Researcher: The target is the ECF RNA polymerase sigma-E factor from Myxococcota, with this sequence: MSDAQLLRAWADGDKRAGEQLFERHFEAIARFFRNKLPADTQHEDLIQQTFLGCVEARDRFRGDSSFRSFLYAIAHNQLAKHWRSRSRDRVDLKSVSAFDLDPSPSAALARDQDQHQLLLALRRIPLDSQVALELHYWEAMTAAEIGEVLGVPLGTAKTRLRRAKQLLEAELRALDGGLRVEPTGTRLDTWARELKDALFEDPT

The starting nanobody, numbered sequentially along its chain, is: QLQLVESGGGLVQAGGSLRLSCTASGSPSLMGWFRQGPGKEREFVAYIMVGIGFTYYADSVKGRFTISRDNAKNTLYLQMNSLKSEDTAVYYCAADEEFTFKWDVWGKGTRVTVSS

A model of the two together, with the target as the first chain:
Amino acid sequence: MSDAQLLRAWADGDKRAGEQLFERHFEAIARFFRNKLPADTQHEDLIQQTFLGCVEARDRFRGDSSFRSFLYAIAHNQLAKHWRSRSRDRVDLKSVSAFDLDPSPSAALARDQDQHQLLLALRRIPLDSQVALELHYWEAMTAAEIGEVLGVPLGTAKTRLRRAKQLLEAELRALDGGLRVEPTGTRLDTWARELKDALFEDPT
Amino acid sequence: QLQLVESGGGLVQAGGSLRLSCTASGSPSLMGWFRQGPGKEREFVAYIMVGIGFTYYADSVKGRFTISRDNAKNTLYLQMNSLKSEDTAVYYCAADEEFTFKWDVWGKGTRVTVSS
């Protein structure tokens, strides 16, 4: 069954369809939240609220965009709501980073010094830039799909991805312990893709 | 009305093992374990989707705890290995009948104390 068919069946009371849809997309949504939340936050509530929000918003899904873009747009809204609820000030994901909001980094995934530095650098760029790069590198989303997630036109999404990569490169150069080799082009792309595996492997 | 009865709590030394049980009077969509340590907020431990057997664990217990269910007996288990002092808590069985993530049915809890 397609994602759209499962969503409709779930909303009509078929709990098994909801379980299948959840299982199908669970890892992707877990990855979405993993590196963008406070160190003391269990991310499973946000995963659950994302899928519940999917059912609640089902009438807005017309199939003119991918189901993934729809799902990540809801996850993005849950991310924004979470950070706003913790802050005394209004949080703008275009301008603040996870590090600005919680400087208490976790080193739990640090198997490789370069991978650890990349993880830290990702947390130091604005959250919407981090979202764009992680969706691009880890989920192979197009600029058009990322635009749908962020609620911006394609041209704006392309510009934001380019700027997000520039911001990431600048943060990598600024970090203590530096990289042996300047992070440019294909090398940065390779490191970002490899970090996905490090982020979700059990660090024995 | 769905009812949940926990058992299996007790005192155990650090590094030890303990198995919790939770008997349900029916078959909800989700069953899970939560815990509340001294002076702390209640936190998620693990859950299972009864229909498909999907399991999910909090990072703090992954690899040490195993959730499972005997469908014939409507009984949920939590096997806890390599216990640490920070695992000391009241452990609650919980259920979600409608797959809404509201966790609207709770047991009374069973106490686990891990001594050093």

Modeller: All structures and binding effects discussed here are computed predictions, not experimental measurements.

Researcher: What does I52D in the binder do?

Modeller: It is predicted to be harmful, so the starting design stays. The binder's I52 rests against the target's E19 and E23, with a backbone hydrogen bond to E19. The mutant has no reliable modelled pose. Aspartate would put a negative charge beside those glutamates, so repulsion is a likely cause.

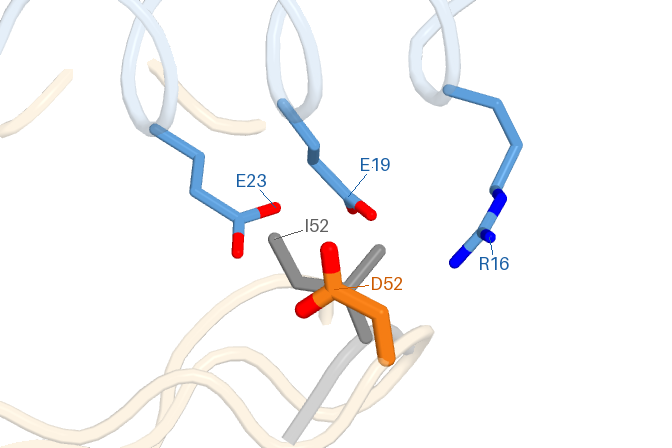
I52D is shown near target R16, E19 and E23, with the old side chain in gray, the new one in orange and target residues in blue. These views use one predicted model apiece and draw its polar contacts as dashes; a bond that most other predictions lack is treated as absent in the text.

Researcher: How about F54V?

Modeller: That is predicted to be harmless, but it brings no gain and is not kept. The binder's F54 lies against target F22, E23 and F26, whereas the smaller valine only grazes E23. Binder I52 also stops packing against target E19, while binder S29 gains a hydrogen bond to that glutamate, which may offset the lost packing.

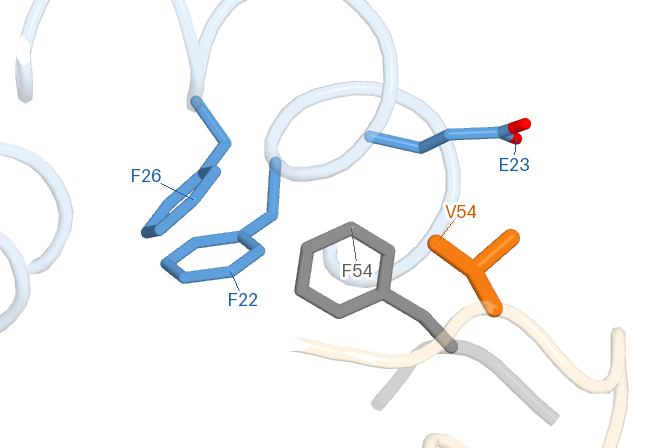
F54V is shown with target F22, E23 and F26.

Researcher: What happens with G51K and Y56K together?

Modeller: The pair is predicted to be harmful and is dropped. Binder G51 only brushes target R16 and E19, but Y56 sits against target F26 and E44 and hydrogen-bonds to H43. With both lysines, the binder cannot be placed with confidence. Losing the aromatic ring beside F26 could matter, though the effects of the two mutations cannot be separated.

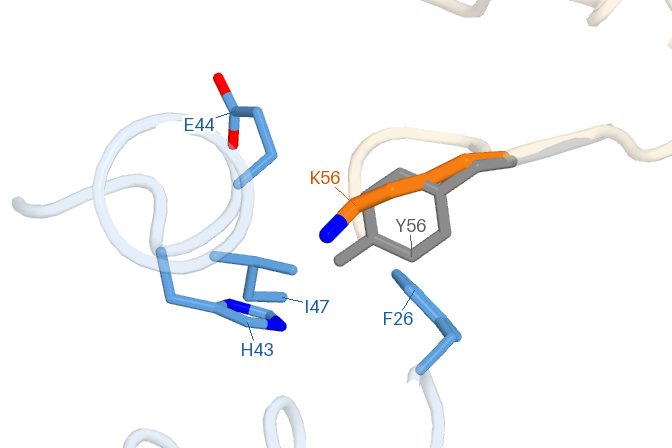
Y56K is laid onto the earlier design's pose, beside target F26, H43, E44 and I47.

Researcher: And F99Y with W103N?

Modeller: This mutant is also predicted to be harmful. Binder F99 nestles among target W10, G18, E19 and F22, while W103 has only glancing contact with target Q48. No dependable pose emerges after the change. Tyrosine's added hydroxyl may be hard to accommodate among those residues, but removing the tryptophan could also be responsible.

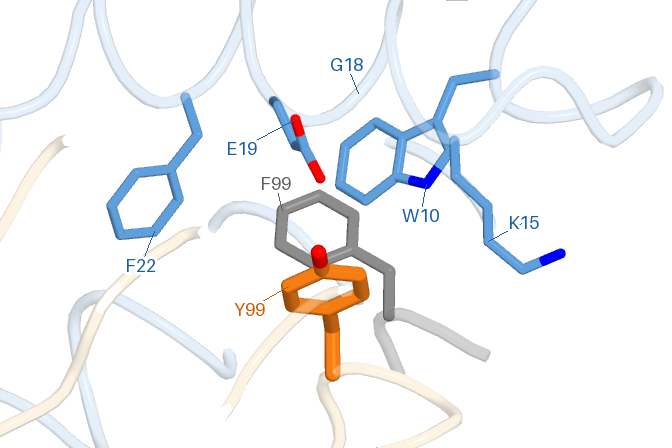
F99Y is overlaid on the earlier pose, among target W10, K15, G18, E19 and F22.

Researcher: What about E98N with T100N?

Modeller: The prediction is harmless, with essentially no change, so the starting design remains the best design so far. Binder E98 forms a salt bridge with target K15, which the neutral N98 scarcely reaches. Position 100 skims target L52 as either threonine or asparagine. The salt bridge seems dispensable here, as charge pairs exposed to water often are.

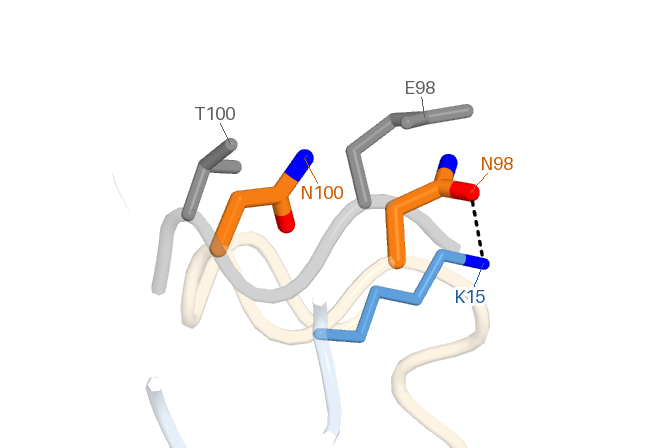
E98N and T100N are shown with target K15.

Researcher: What does Y47N do?

Modeller: It is predicted to be very helpful, and this mutant becomes the best design so far. Binder Y47 leans on target F22, whereas N47 only grazes F26. Binder D59 also comes near target E44, a pairing of like charges that would normally be unfavorable. These contacts do not explain the gain. One possibility is that removing a bulky ring lets neighboring side chains settle better against the target.

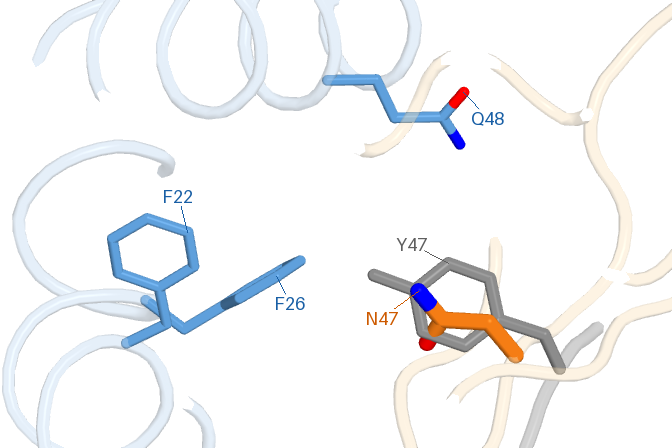
Y47N is shown with target F22, F26 and Q48.

Researcher: With N47 in place, how does Y56L fare?

Modeller: Leucine is predicted to be harmful, so Y56 stays. In this background the tyrosine lies against target F26, E27 and I47. The mutant shifts its pose, and L56 meets the more polar E44, D45 and Q48. Binder S29 gains packing and a hydrogen bond with target E19, and binder N47 hydrogen-bonds to target Q48. However, binder F44 loses its packing on target E44, while target E19 loses both packing from M49 and the backbone hydrogen bond from I52. The ring at 56 may help set the binder's orientation.

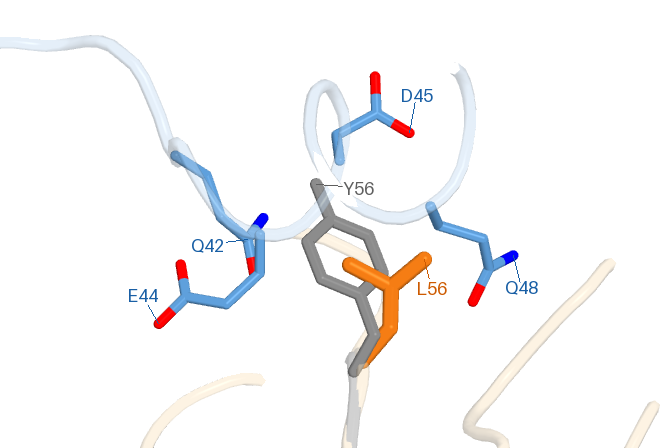
Y56L is shown near target Q42, E44, D45 and Q48, with the old binder laid onto the new pose.

Researcher: What comes of E98K plus F99L?

Modeller: Together they are predicted to be very harmful. Beforehand, binder E98 has no consistent partner, and F99 fits against target W10, G18, E19 and F22. The mutant's placement is too uncertain to assign contacts. Lysine might be repelled by target K15, and leucine lacks phenylalanine's broad, flat face, so either could contribute.

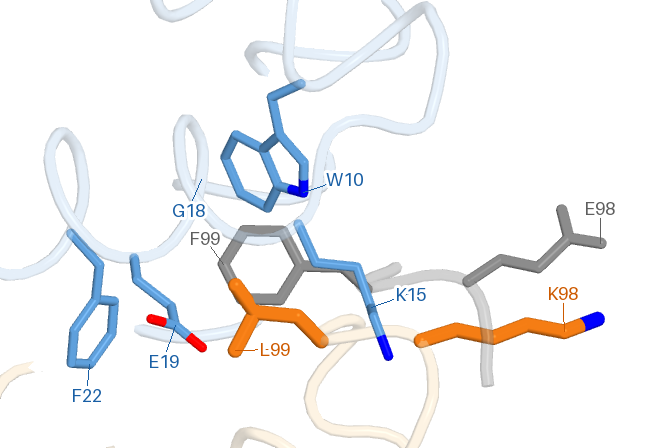
F99L and E98K are shown with target W10, K15, G18, E19 and F22.

Researcher: And F101P combined with W103S?

Modeller: A strongly harmful effect is predicted. Binder F101 covers a largely hydrophobic patch of target F22, F26, Q48, F51 and L52, and W103 hydrogen-bonds to that same Q48. The mutant yields no trustworthy pose. It removes two large rings, and proline restricts the backbone, so lost packing and a distorted loop are both plausible causes.

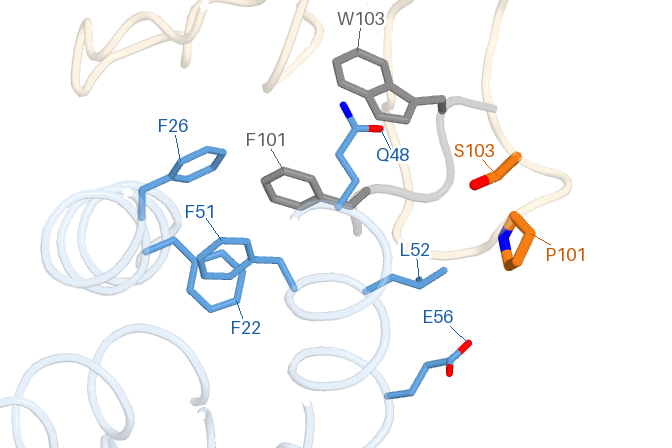
F101P and W103S are laid onto the earlier pose, beside target F22, F26, Q48, F51, L52 and E56.

Researcher: What if N47Y restores the tyrosine, alongside E98K?

Modeller: That is predicted to be very harmful, so N47 and E98 stay. Binder N47 only skims target F26, while the restored Y47 packs against and hydrogen-bonds to target Q48. K98 brushes target K15, where E98 has no lasting contact. The pose moves: binder I52 reaches target F22 and F26, and S29 hydrogen-bonds to target E19. Binder F44 loses its packing on target E44, and E19 loses M49's packing and I52's backbone bond. The outcome fits the earlier preference for asparagine at 47, although E98K may share the blame.

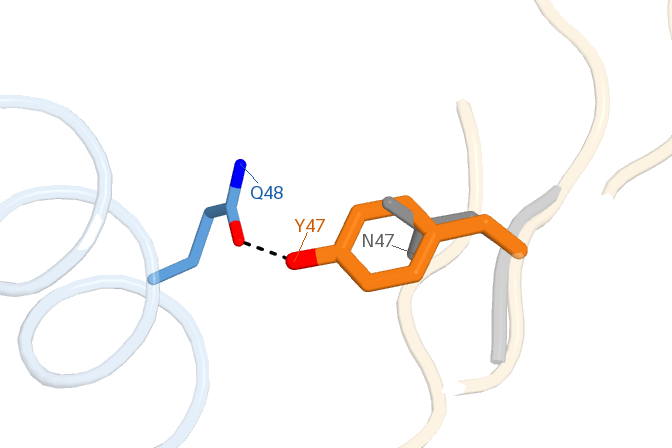
N47Y is shown beside target Q48, with the old binder laid onto the new pose.

Researcher: How does T100Q turn out?

Modeller: It is predicted to be helpful and joins N47 in the best design so far. Binder T100 rests on target V55, while Q100 makes only light contact with L52. The new packing appears elsewhere, with binder S29 against target K15 and binder I52 against target R16. Glutamine's own contacts do not account for the benefit, which may come from a small adjustment of the binding loops.

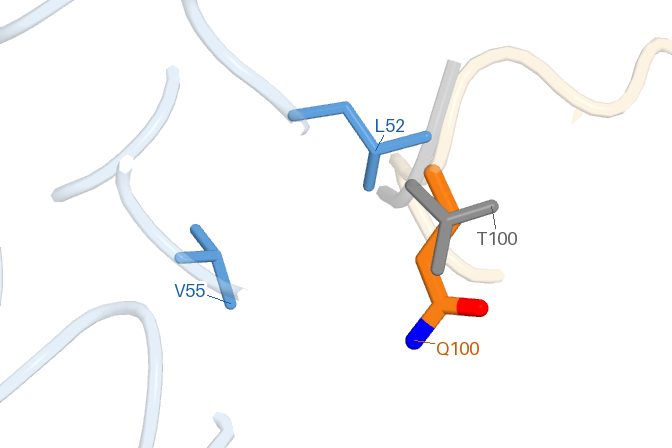
T100Q is shown with target L52 and V55.

Researcher: What does E98Y do to that design?

Modeller: The mutation is predicted to be very harmful and is discarded. Glutamate and tyrosine both just brush target K15, and binder S29 loses its packing against that lysine. So small a change in contacts hardly explains so large an effect. Since the earlier mutant containing E98N is tolerated, the ring's bulk seems a likelier cause than the loss of charge alone.

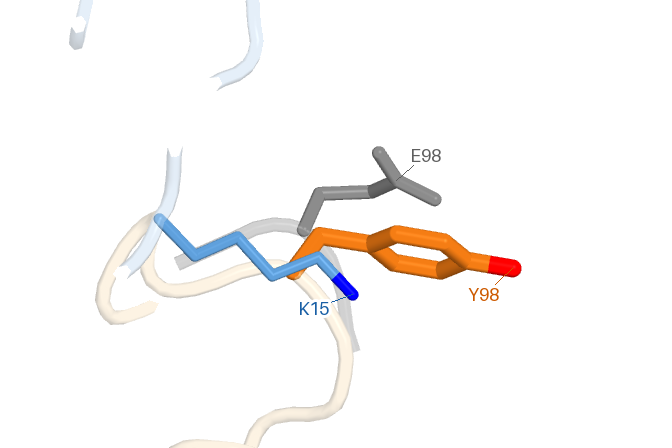
E98Y is shown beside target K15.

Researcher: What about G51V with F99L?

Modeller: This combination is predicted to be strongly harmful too. Binder G51 has a backbone hydrogen bond to target E19, whereas V51 leans on target R16. L99 keeps F99's neighbors, target W10, K15, G18 and E19. Elsewhere, binder S29 and I52 lose their packing on target K15 and R16, respectively. The branched valine may disturb its loop, or leucine may fit the same neighbors less closely.

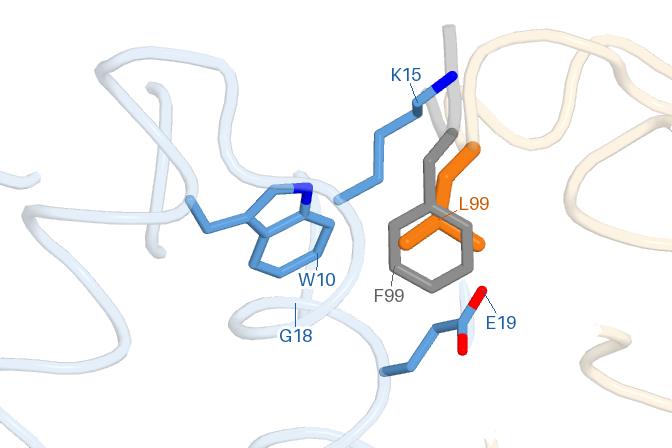
F99L is shown among target W10, K15, G18 and E19.

Researcher: And G51R with I52S?

Modeller: These are predicted to be helpful, and both are carried forward with N47 and Q100. In place of glycine's backbone bond, binder R51 forms a salt bridge with target E19, and it lies along target R16 despite their like charges. Binder I52 packs against target R16, E19, Q20 and E23 and has a backbone bond to E19; S52 trades all this for a hydrogen bond to E23.

Elsewhere, binder S29 gains a hydrogen bond to target E19, and F99 gains a backbone bond to target W10 and packing on F22. Both lose their packing on target K15, and binder F54 leaves F22. A positive charge and a hydroxyl plausibly suit these glutamates, but neither mutation can be credited alone.

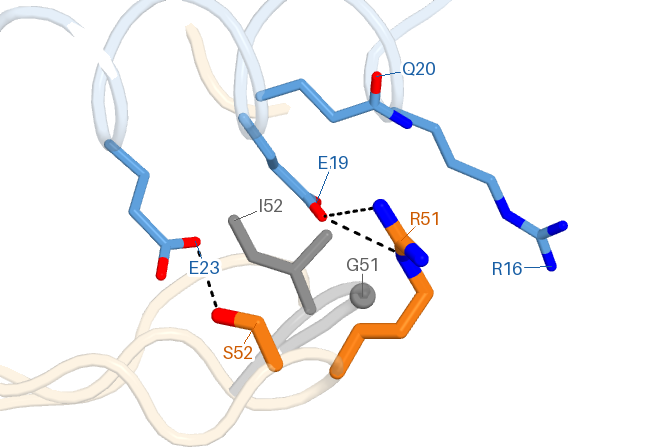
I52S and G51R are shown with target R16, E19, Q20 and E23.

Researcher: What is the effect of F99I?

Modeller: It is predicted to be very harmful. Binder I99 still meets target E19 and F22, but lacks phenylalanine's packing on W10 and G18 and its backbone bond to W10. Binder Y56 leaves target F22 and gains A30 and I47, while binder M49 picks up target E23. Isoleucine is shorter and branches near the backbone, so it probably cannot span this site.

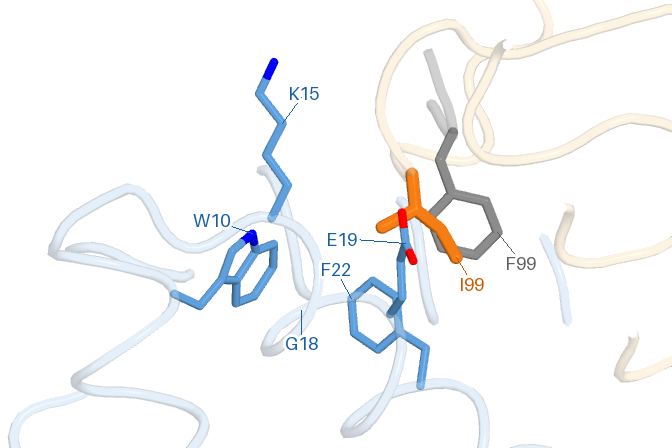
F99I is shown with target W10, K15, G18, E19 and F22.

Researcher: How do Y56R and F99Y fare together?

Modeller: The prediction is again very harmful, and neither is kept. Binder Y56 lies across target F22, F26 and E44, and F99 occupies its site by target W10. The mutant has no convincing pose. Arginine could pair with E44 but may suit the phenylalanines poorly, and a hydroxyl at 99 may crowd its site. F99Y has a partner mutation both here and earlier, so its own effect is uncertain.

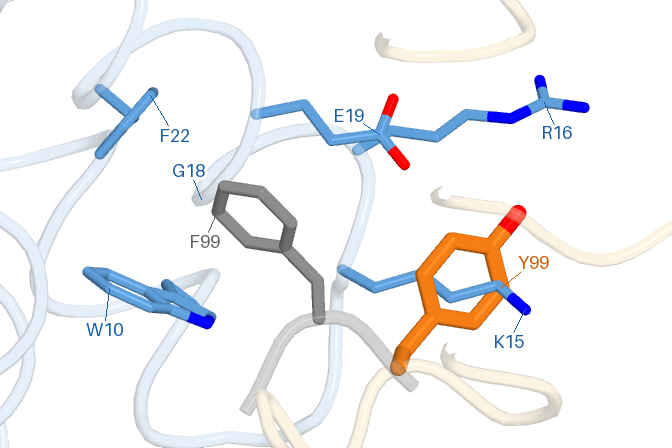
F99Y is laid onto the earlier pose, among target W10, K15, R16, G18, E19 and F22.

Researcher: What does F99L do by itself?

Modeller: It is predicted to be harmful, though less so than F99I. Binder L99 retains the packing on target W10, G18 and E19, but loses F22 and the backbone bond to W10. Hydrophobicity alone appears insufficient: in this background leucine reaches W10 and isoleucine reaches F22, while phenylalanine reaches both.

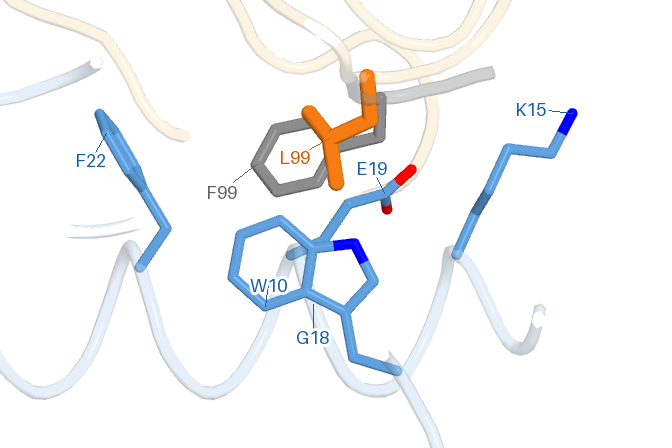
F99L is shown with target W10, K15, G18, E19 and F22.

Researcher: Which design comes out best overall?

Modeller: The one carrying Y47N, G51R, I52S and T100Q. It is predicted to be far better than the start, and its interface is modelled with confidence. Its sequence is: QLQLVESGGGLVQAGGSLRLSCTASGSPSLMGWFRQGPGKEREFVANIMVRSGFTYYADSVKGRFTISRDNAKNTLYLQMNSLKSEDTAVYYCAADEEFQFKWDVWGKGTRVTVSS

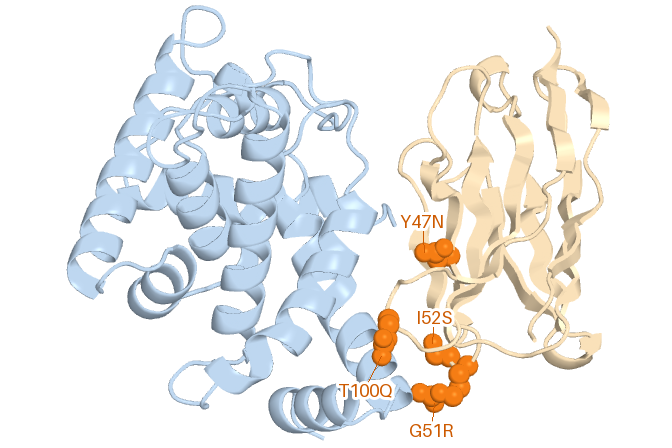
The whole final complex is shown with the target in pale blue, the binder in pale orange and the side chains that differ from the start as orange spheres.

Researcher: So what does this target want from a binder?

Modeller: The predictions favor aromatic side chains against the hydrophobic faces of its helices. Binder F99 is the clearest case, spanning target W10, G18, E19 and F22. Binder Y56, on target F22, F26 and E44, is preferred to leucine. Binder F101 covers target W10, F22, Q48 and L52, and W103 hydrogen-bonds to Q48, although their importance rests on double mutants. Binder M49 and F54 add packing, with valine tolerated at 54 in the starting design.

Around this core, the predictions favor polar partners for target E19 and E23, supplied by binder S29 and the R51 and S52 pair. Binder D59 and E98 form salt bridges with target R34 and K15, and binder F44 engages target Q42 and E44. Asparagine at 47 and glutamine at 100 are favored despite little direct contact.

The predictions argue against aspartate at 52, tyrosine at 47 or 98, and leucine or isoleucine at 99. Positive charges at 56 or 98 and tyrosine at 99 also look risky, though each appears only alongside another mutation.